# Reading a nanobody interface on a DUF2867 domain protein

## The sequences and the site

Target, a DUF2867 domain-containing protein from Pseudomonadota (possibly one domain of it): MRVTVVDSPPETSLLNAYHEAKAYTDGYSLDLPFEVTLAEYVEAFYTTWLFKLERLVLATLVDKPSNDKQAAELAAGERIIFAAWTLEAREADQILMCDFLSKTRSWLMCDGNRMWFGSAIVPKAVHSNGKAYLGIGFHLLIPFHRLYSKALLRAAAQKLIRLNKAH

Starting binder, a nanobody: QVQLVQSGGGLVQAGGSLRLSCAASVRDFFFSPMGWYRQAPGKQRELVADILGLDIIAYADSGKGRFTISRDNAKNTVYLQMNRLKPEDTAVYYCHAKRRRRGDEDAWGQGTQVTVSS

Here is the predicted structure of the unmutated complex.
Amino acid sequence: MRVTVVDSPPETSLLNAYHEAKAYTDGYSLDLPFEVTLAEYVEAFYTTWLFKLERLVLATLVDKPSNDKQAAELAAGERIIFAAWTLEAREADQILMCDFLSKTRSWLMCDGNRMWFGSAIVPKAVHSNGKAYLGIGFHLLIPFHRLYSKALLRAAAQKLIRLNKAH
Amino acid sequence: QVQLVQSGGGLVQAGGSLRLSCAASVRDFFFSPMGWYRQAPGKQRELVADILGLDIIAYADSGKGRFTISRDNAKNTVYLQMNRLKPEDTAVYYCHAKRRRRGDEDAWGQGTQVTVSS
């Protein structure tokens, strides 16, 4: 399956507000051979084998445990806090999640057979004159982040394809 | 279009406090950059504070340290807490929400008068 790099988020996306505010943003899309709902995509994304590795790290190193029932509740619109994220916004076709340190945003959207995953990284304000705090090694971590983002989207697609074949 | 409904305001003595509220008229989460502007008699409308998401906040110098913007996404409401008010803060205060699409217009609240007596 081919992951497409999205240079600018769609104008209707929740991520676009961060893009227009000049925060770092990236985005990726992937087409499935079948249609998917937002709830199906969100649940699959947060319950892939790859995301479960991240959930294990969050549970053990950051004390932010989670389970698959909570992922299903988030997907159904019945939960606003999941693992290390808080729901910042939700529409019929997309969600925007804010991490517990408020440094990053995760964006998930679907439309028919197309899924999007994107991120925003918000620089910290650090001093009275408004200078942004730039984390050490930020630019060195961007290639890893992009690779990981693509892997997360692929893992979600693989899970959804597997679930679709079982039915 | 989104309608913005303001509440709060009124007359207060210098040194007092007021809290302004602005609710977006939608059922579910409303996500848009929001802020507060004010317009004193004979002056141009000026930014007071804005907020993107939960915590990306900017304040104009005139209210920095005295004013606090906050947001309750569950109620689709933004607040402006104004402390240590000065007569210079006397103005009509407007809630603002930025359009999400370039073809749309920004939304403005009806305005509320804040009068600070000396």
């Amino acid at each position: 399956m081919r992951v497409t790099v999205v240079d600018s988020p769609p104008e209707t996306s929740l991520l676009n507000a961060y893009h227009e505010a000049k925060a770092y943003t990236d985005g990726y899309s992937l087409d499935l051979p079948f249609e998917v709902t937002l709830a199906e995509y969100v649940e699959a994304f947060y319950t892939t084998w790859l995301f479960k590795l991240e959930r294990l790290v969050l549970a053990t190193l950051v004390d932010k445990p989670s389970n698959d029932k909570q992922a299903a509740e988030l997907a159904a619109g019945e939960r606003i806090i999941f693992a290390a994220w808080t729901l910042e916004a939700r529409e019929a076709d997309q969600i925007l999640m804010c991490d517990f340190l408020s440094k990053t945003r995760s964006w998930l959207m679907c439309d028919g057979n197309r899924m999007w995953f994107g991120s925003a990284i918000v620089p910290k304000a650090v001093h009275s004159n408004g200078k942004a705090y730039l984390g050490i090694g930020f630019h060195l971590l961007i290639p890893f982040h992009r690779l990981y983002s693509k892997a997360l989207l692929r893992a979600a697609a693989q899970k959804l394809i597997r679930l679709n074949k079982a039915h | 279009q989104v309608q913005l409904v303001q509440s709060g305001g009124g007359l207060v003595q210098a040194g007092g406090s007021l809290r302004l509220s602005c609710a977006a008229s939608v059922r579910d989460f409303f996500f848009s950059p929001m802020g507060w502007y004010r317009q004193a008699p004979g002056k141009q409308r000026e930014l007071v504070a804005d907020i993107l998401g939960l915590d990306i906040i900017a304040y104009a110098d005139s209210g920095k340290g005295r004013f606090t913007i906050s947001r309750d996404n569950a109620k689709n409401t933004v607040y402006l807490q104004m402390n240590r008010l000065k007569p210079e803060d006397t103005a009509v205060y407007y809630c603002h929400a930025k359009r999400r699409r370039r073809g749309d217009e920004d939304a403005w609240g009806q305005g509320t008068q804040v009068t600070v007596s000396s």

Residues are numbered sequentially along each chain shown, not by an antibody scheme. The binder reaches its target mainly through three loops: CDR1, CDR2 and CDR3.

The target site is mixed. Its helical residues are Leu14, Ala17, Tyr18 and Ala21. Its strands supply Leu87, Glu88, Ala89, Arg90, Glu91, Gln94, Leu96 and Arg105, and its loops add Glu11, Thr12, Ser13, Ile80, Ala92, Asp93, Ser102 and Val122. Greasy patches therefore lie beside acids and a few positive charges.

Every structure and every binding result below was calculated; nothing was measured in a laboratory. Whether any of these designs really binds is unknown.

Each problem starts from the current lead, the design that later variants must beat. Try to answer before reading the solution.

## CDR1 and the tip of CDR3

Problem: The starting binder is the current lead. One variant carries two mutations, Phe29 to Leu in CDR1 and Arg102 to Phe in CDR3. The first trades an aromatic ring for a smaller greasy chain; the second trades a positive charge for a ring. Does the pair help?

Solution: This variant is predicted to bind worse, so the starting binder stays the lead. Neither design gets a reliable placement on the target, so no contact can be compared. One possible factor is the lost positive charge at 102, since the target's site is rich in acids.

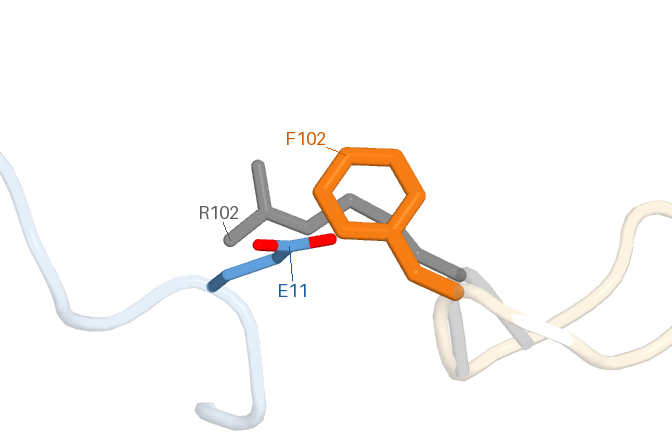
Arg102 to Phe near the target's Glu11, with the old binder laid onto the new pose; the old side chain is gray, the new one orange and the target's residue blue. Each close-up shows one of several predicted models, with close polar atoms joined by dashes; the text follows the consensus of the predictions, so the two can differ.

## CDR2, the middle loop

Problem: Now two CDR2 mutations arrive together: Leu52 to Arg and Ile56 to Thr. Both replace greasy side chains with polar ones, and Arg also brings a charge. What happens?

Solution: Binding is predicted to be weaker, and neither mutation is kept. The model again gives no dependable position for either residue. Losing two greasy side chains at once may matter, but the pair can't be separated here.

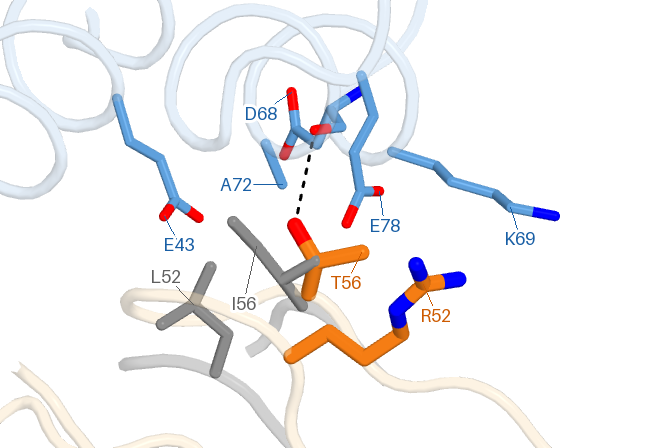
Ile56 to Thr and Leu52 to Arg, with the target's Glu43, Asp68, Lys69, Ala72 and Glu78 and the old binder laid onto the new pose.

Problem: A single mutation follows, Ile56 to Val in CDR2. Val is also greasy but one carbon smaller. Is so small a trim worth anything?

Solution: Yes; this variant is predicted to bind better and becomes the current lead. Ile56 had no reliable contact, whereas Val56 packs against the target's Val122. A compact greasy side chain plausibly suits a greasy neighbor.

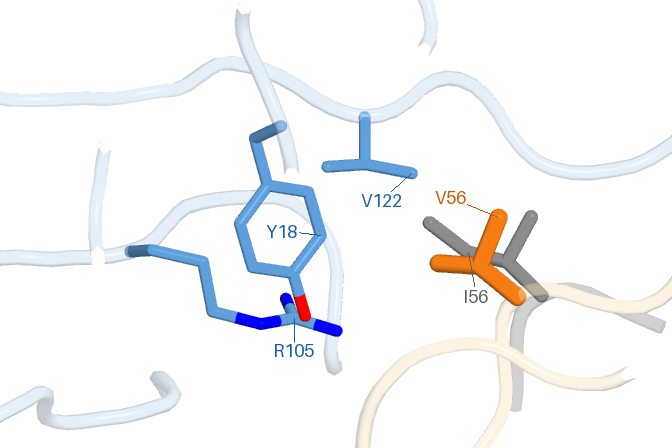
Ile56 to Val beside the target's Tyr18, Arg105 and Val122.

## The CDR3 arginines, with CDR1 alongside

Problem: With Val56 in place, two neighboring CDR3 mutations are made together: Arg101 to Asn and Arg102 to Thr. Both remove a positive charge. Can the loop spare them?

Solution: The variant is predicted to bind far more weakly, and the lead is unchanged. In the lead, Arg101 lightly touches the target's Glu11 and Thr12, while the backbone of Arg102 hydrogen-bonds to Glu11. With Asn101 and Thr102, no reliable placement remains. Losing two positive charges near an acid may contribute.

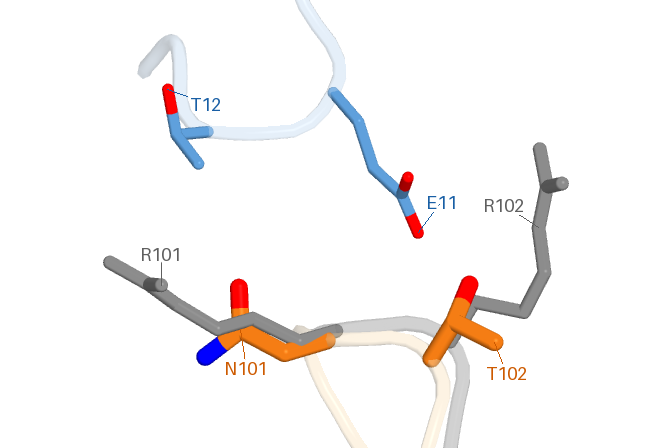
Arg102 to Thr and Arg101 to Asn near the target's Glu11 and Thr12, with the variant laid onto the earlier design's pose.

Problem: Next come Phe31 to Leu in CDR1 and Arg102 to Lys in CDR3. Each is a milder exchange: greasy for greasy, positive for positive. Is mild good enough?

Solution: The pair is predicted to bind worse than the lead, so both mutations are dropped. Phe31 had packed against the target's Leu14, Ala17, Tyr18, Glu88, Ala89 and Leu96, and the backbone of Arg102 had bonded to Glu11. Neither replacement has a dependable contact. Leu lacks the broad ring of Phe, which may cost some packing, though Lys102 could share the blame.

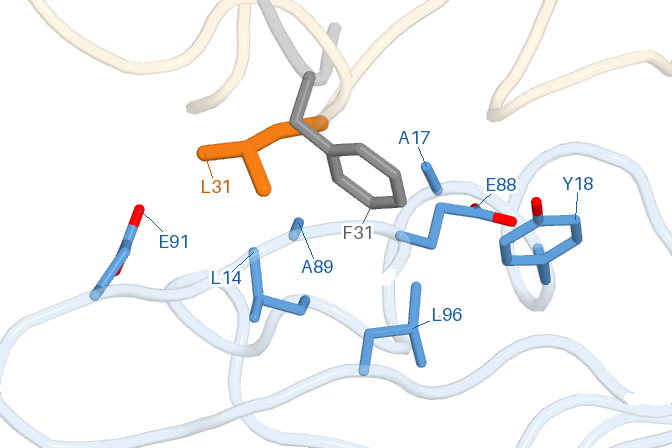
Phe31 to Leu among the target's Leu14, Ala17, Tyr18, Glu88, Ala89, Glu91 and Leu96.

Problem: Two more mutations are paired, Pro33 to Leu in CDR1 and Arg100 to Tyr in CDR3. The second swaps a charge for an aromatic ring. Which way does the prediction go?

Solution: It goes up: this variant is predicted to bind more tightly, and both mutations enter the current lead. The side chain of Arg100 had hydrogen-bonded to the backbone of Thr12 and paired its charge with Glu91. Tyr100 instead packs on the target's Thr12, Ser13, Leu14 and Ala17, while its backbone bonds to Glu91 and Gln94. Its ring may suit the greasy part of that surface.

The binder also shifts. Phe29 now packs on Glu91, and Phe30 on Ile80 and Leu87, while Phe31 gives up Leu14 and Ala89 and Leu54 gives up Glu88. Position 33 has no lasting contact before or after, so its share is unclear.

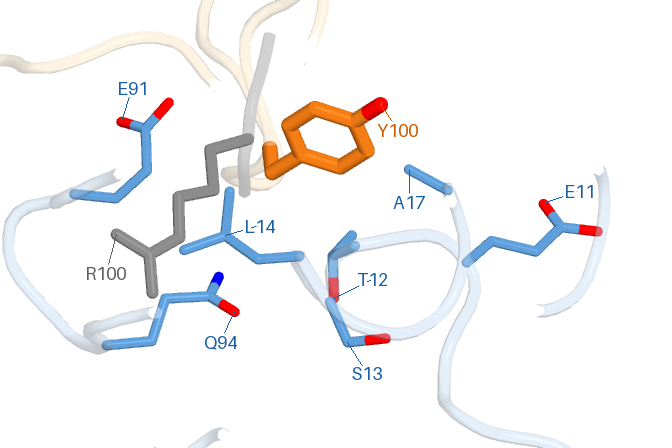
Arg100 to Tyr near the target's Glu11, Thr12, Ser13, Leu14, Ala17, Glu91 and Gln94, with the old binder laid onto the new pose.

## CDR2 and CDR3 together

Problem: In CDR2, Leu54 becomes Gly and Ala58 becomes Asn. One mutation removes a side chain and the other adds a polar one. Does either loss or gain matter?

Solution: Together they are predicted to bind better, and both are carried forward. Neither position holds a lasting target contact before or after, so the direct contacts don't explain the gain. Elsewhere, Arg101 now bonds through its backbone to Glu91 and packs on Asp93. Leu54, touching nothing, was perhaps cheap to lose.

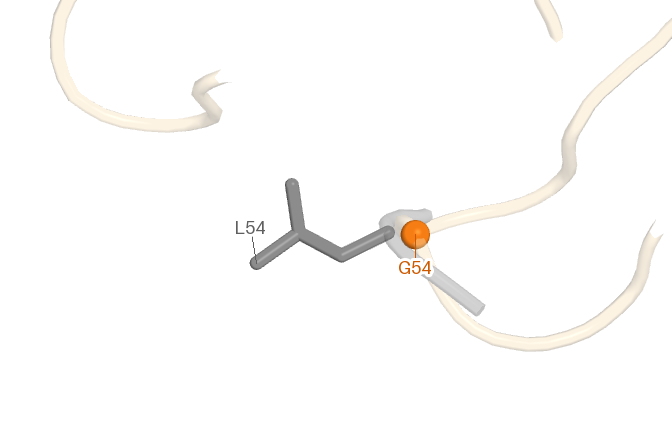
Leu54 to Gly, with no target residue close enough to be drawn.

Problem: Consider Ile57 to Thr in CDR2 with Tyr100 to Arg in CDR3. The latter restores the starting residue at 100, but in a binder that now sits differently. Does Arg work here?

Solution: This variant is predicted to bind far worse, and the lead keeps Ile57 and Tyr100. Yet Arg100 still packs on Thr12, Ser13, Leu14 and Ala17, keeps the backbone bond to Glu91 and even gains a charge pair with Glu20. Position 57 makes no lasting contact in either design. The contacts listed don't account for so large a drop.

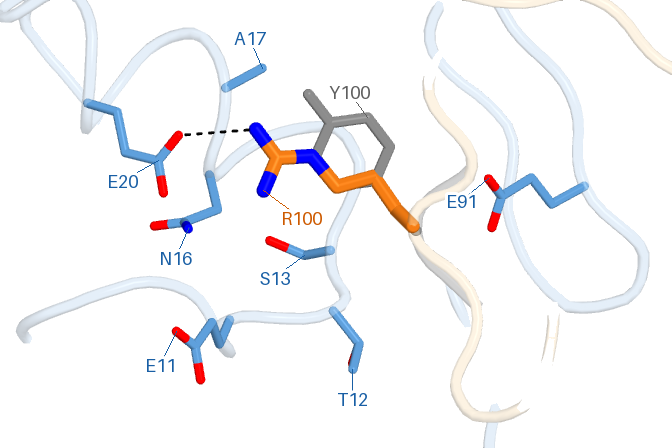
Tyr100 to Arg near the target's Glu11, Thr12, Ser13, Asn16, Ala17, Glu20 and Glu91.

Problem: Three mutations come at once: Leu52 to Ile in CDR2, then Tyr100 to Phe and Arg101 to Asn in CDR3. Two are close relatives of the original; the third removes a charge. Does the interface tolerate them?

Solution: Predicted binding falls steeply, and none of the three is kept. Leu52 had packed on the target's Ala17 and Tyr18, Tyr100 on Thr12 through Ala17, and Arg101 on Ala92 and Asp93, with backbone bonds from 100 and 101 to Glu91. The variant has no trustworthy placement. Removing the positive charge beside Asp93 may hurt, but the three changes can't be told apart.

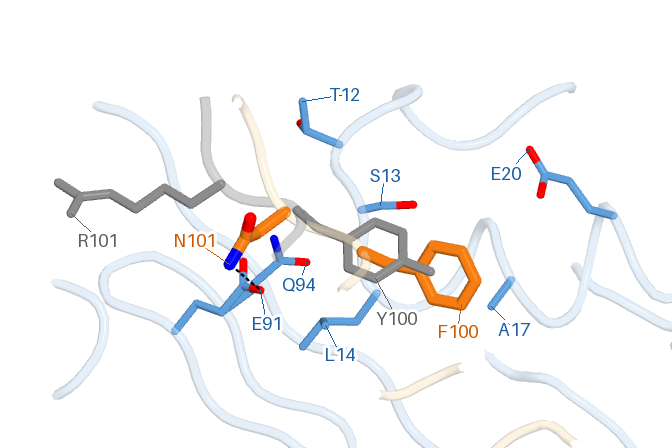
Tyr100 to Phe and Arg101 to Asn near the target's Thr12, Ser13, Leu14, Ala17, Glu20, Glu91 and Gln94.

## CDR1 beside the target's strands

Problem: Phe31 to Ser and Ser32 to Tyr, both in CDR1, nearly swap two neighbors. Ile57 to Ala in CDR2 joins them. Does the order of ring and hydroxyl matter?

Solution: The variant is predicted to bind far more weakly, so the lead stands. There, Phe31 only grazes Glu88 and Ala89, Ser32 hydrogen-bonds to Glu88, and Ile57 has no lasting contact. None of the replacements is placed reliably. Tyr is much bulkier than Ser and may crowd the spot by Glu88.

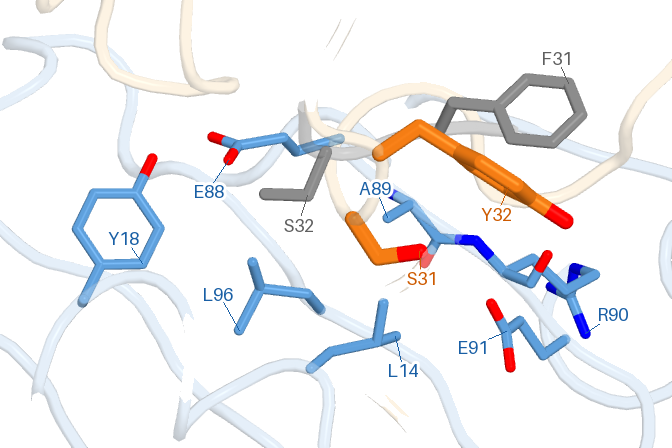
Ser32 to Tyr and Phe31 to Ser near the target's Leu14, Tyr18, Glu88, Ala89, Arg90, Glu91 and Leu96, with the variant laid onto the earlier design's pose.

Problem: Asp55 to Glu and Ile57 to Asp fall in CDR2, with Tyr100 to Lys in CDR3. One lengthens an acid, one adds an acid and one replaces a ring with a positive charge. What is the sum?

Solution: Far worse predicted binding, and no change to the lead. Asp55 had hydrogen-bonded to the target's Ser102 and paired its charge with Arg105, while Tyr100 had packed on Thr12, Ser13, Leu14 and Ala17. No contact of the new residues can be trusted. Lys cannot replace the aromatic surface of Tyr, which may be part of the cost.

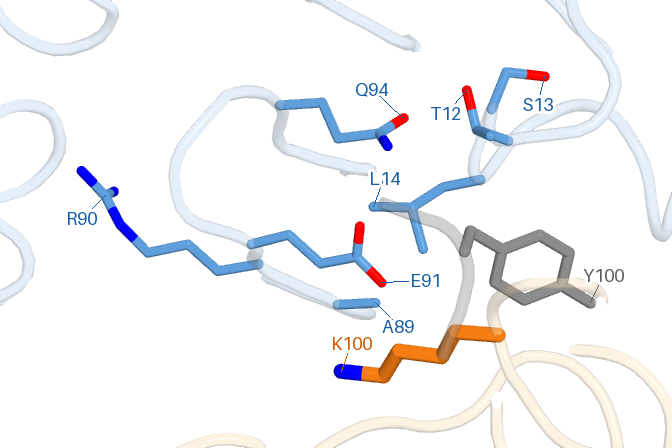
Tyr100 to Lys near the target's Thr12, Ser13, Leu14, Ala89, Arg90, Glu91 and Gln94.

Problem: Asp28 to Glu and Phe29 to Gly change CDR1, and Ile57 to Thr returns in CDR2. The middle mutation deletes a whole ring. Can the design afford that?

Solution: It can, by this prediction: the variant is expected to bind better, and all three mutations join the current lead. Asp28 had only grazed Gly77 and Arg90, and Phe29 had packed on Glu91; their replacements make no lasting contact, nor does position 57. In exchange, Ser32 packs on Glu88 and Arg101 on Glu91. Arg beside Glu is a favorable pairing of charges, which may help. Thr57 is evidently tolerated in this company.

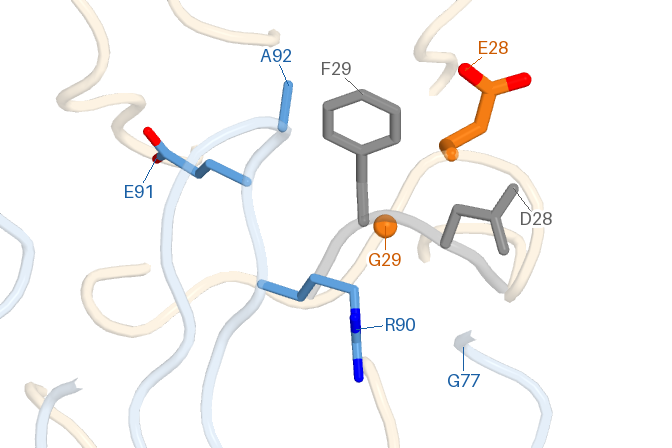
Phe29 to Gly and Asp28 to Glu near the target's Gly77, Arg90, Glu91 and Ala92.

## CDR2 against the target's helix

Problem: A lone mutation, Leu52 to Tyr, puts a large ring in CDR2. Is more surface better?

Solution: No; it is predicted to bind far worse, and Leu52 remains. Leu52 packs on the target's Ala17 and Tyr18, whereas Tyr52 leaves the binder without a reliable placement. The larger side chain may simply not fit.

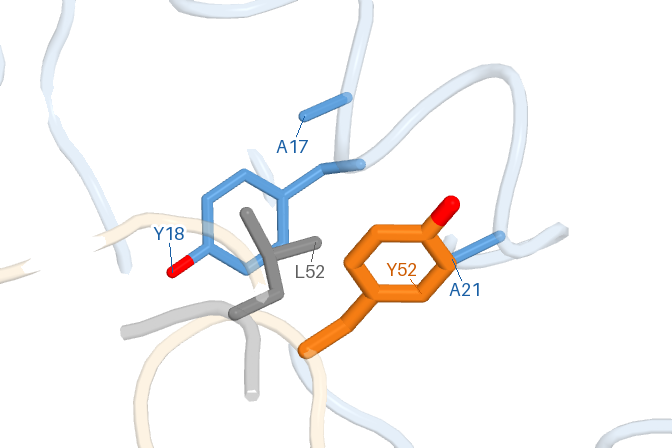
Leu52 to Tyr beside the target's Ala17, Tyr18 and Ala21.

Problem: One mutation falls in each loop: Phe31 to Leu, Asp55 to Glu and Arg99 to Met. Does the arrangement survive?

Solution: This variant is predicted to bind far more weakly, and the lead is untouched. The binder takes up a different pose. Glu55 packs on Ile81 instead of holding Ser102 and Arg105, Leu31 loses the light touch on Glu88 and Ala89, and Met99 grazes Ala17 where Arg99 grazed Glu91. Glu has the charge of Asp but is longer, which may upset the fit to Arg105.

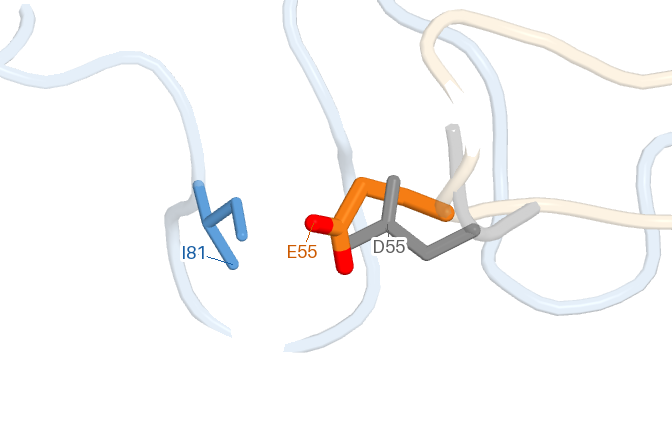
Asp55 to Glu near the target's Ile81, with the old binder laid onto the new pose.

Problem: Ser32 to Tyr in CDR1 meets Gly53 to His in CDR2. Both add bulk and a ring. Do new contacts pay for the space?

Solution: Predicted binding is far worse, and both mutations are discarded. Tyr32 packs on Leu14 and Ala89 in place of Ser32's hold on Glu88. His53 hydrogen-bonds to Glu88 and Arg105, where Gly53 barely met Tyr18 and Glu88. But the binder shifts, and Phe30 trades Ile80, Leu87 and Ala89 for Thr86, Glu88 and Cys98. The added bulk may force that move.

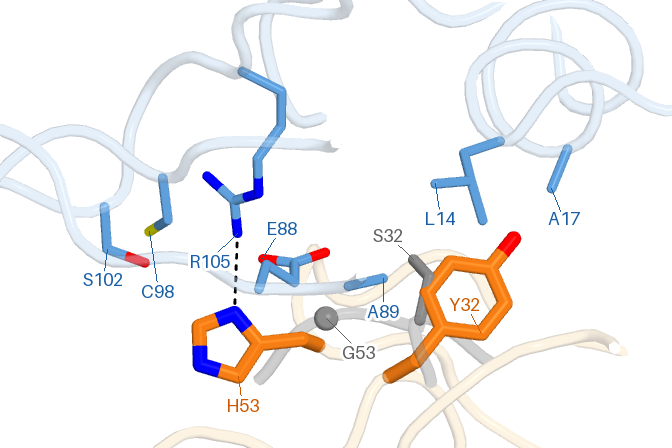
Ser32 to Tyr and Gly53 to His near the target's Leu14, Ala17, Glu88, Ala89, Cys98, Ser102 and Arg105.

Problem: Leu52 to Asp, again alone, puts a negative charge where a greasy side chain sits. What follows?

Solution: The variant is predicted to bind far more weakly, and Leu52 stays. Its packing on Ala17 and Tyr18 has no dependable replacement. A charged side chain is poorly suited to a greasy contact, a likely reason for the drop.

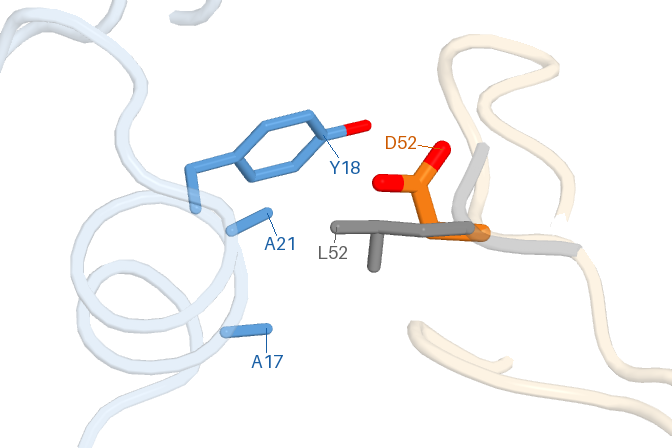
Leu52 to Asp beside the target's Ala17, Tyr18 and Ala21, with the variant laid onto the earlier design's pose.

## The final design

The overall best is the lead that gained Glu28, Gly29 and Thr57. It also carries Leu33, Gly54, Val56, Asn58 and Tyr100. It is predicted to bind far better than the starting binder, with a confidently modelled interface.

Final binder: QVQLVQSGGGLVQAGGSLRLSCAASVREGFFSLMGWYRQAPGKQRELVADILGGDVTNYADSGKGRFTISRDNAKNTVYLQMNRLKPEDTAVYYCHAKRYRRGDEDAWGQGTQVTVSS

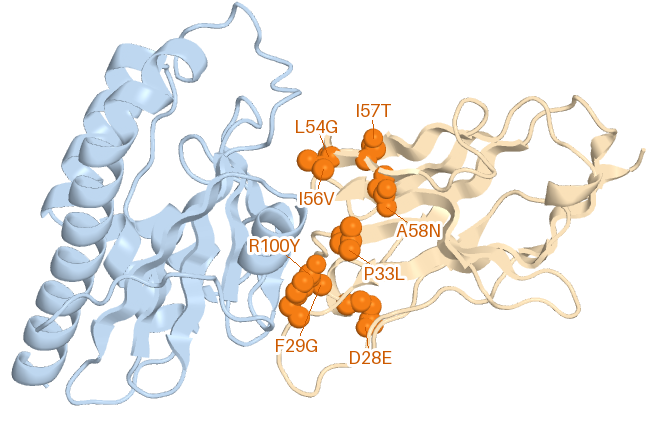
The whole final complex, with the target pale blue, the binder pale orange and the side chains that differ from the start shown as orange spheres.

## What this target wants from a binder

The predictions favor a medium-sized greasy side chain at 52, against the target's Ala17 and Tyr18. This is the clearest lesson, because Tyr and Asp each failed there alone in the modelling. At 100 they favor Tyr, packed on Thr12, Ser13, Leu14 and Ala17; Arg, Phe and Lys all did worse, though always with other mutations.

Near the acids, they favor Arg101, beside Glu91 and Asp93, and a small Ser32 by Glu88. Asp55 suits Ser102 and Arg105, and lengthening it to Glu coincided with large predicted losses. These lessons also rest on combined mutations. Phe30 covers Ile80, Leu87 and Ala89 in the final model but was never varied. Val56 helped on its own, though its contact with Val122 isn't among the final model's main ones.

What to avoid is bulk or charge at 52 and, less certainly, bulk at 32. Negative charge near Glu91 is also suspect on general grounds: the binder's Asp104 already sits close to it, an untested weak point. Finally, new contacts alone are poor evidence, since Arg100 and His53 both gained some in variants predicted to bind far worse.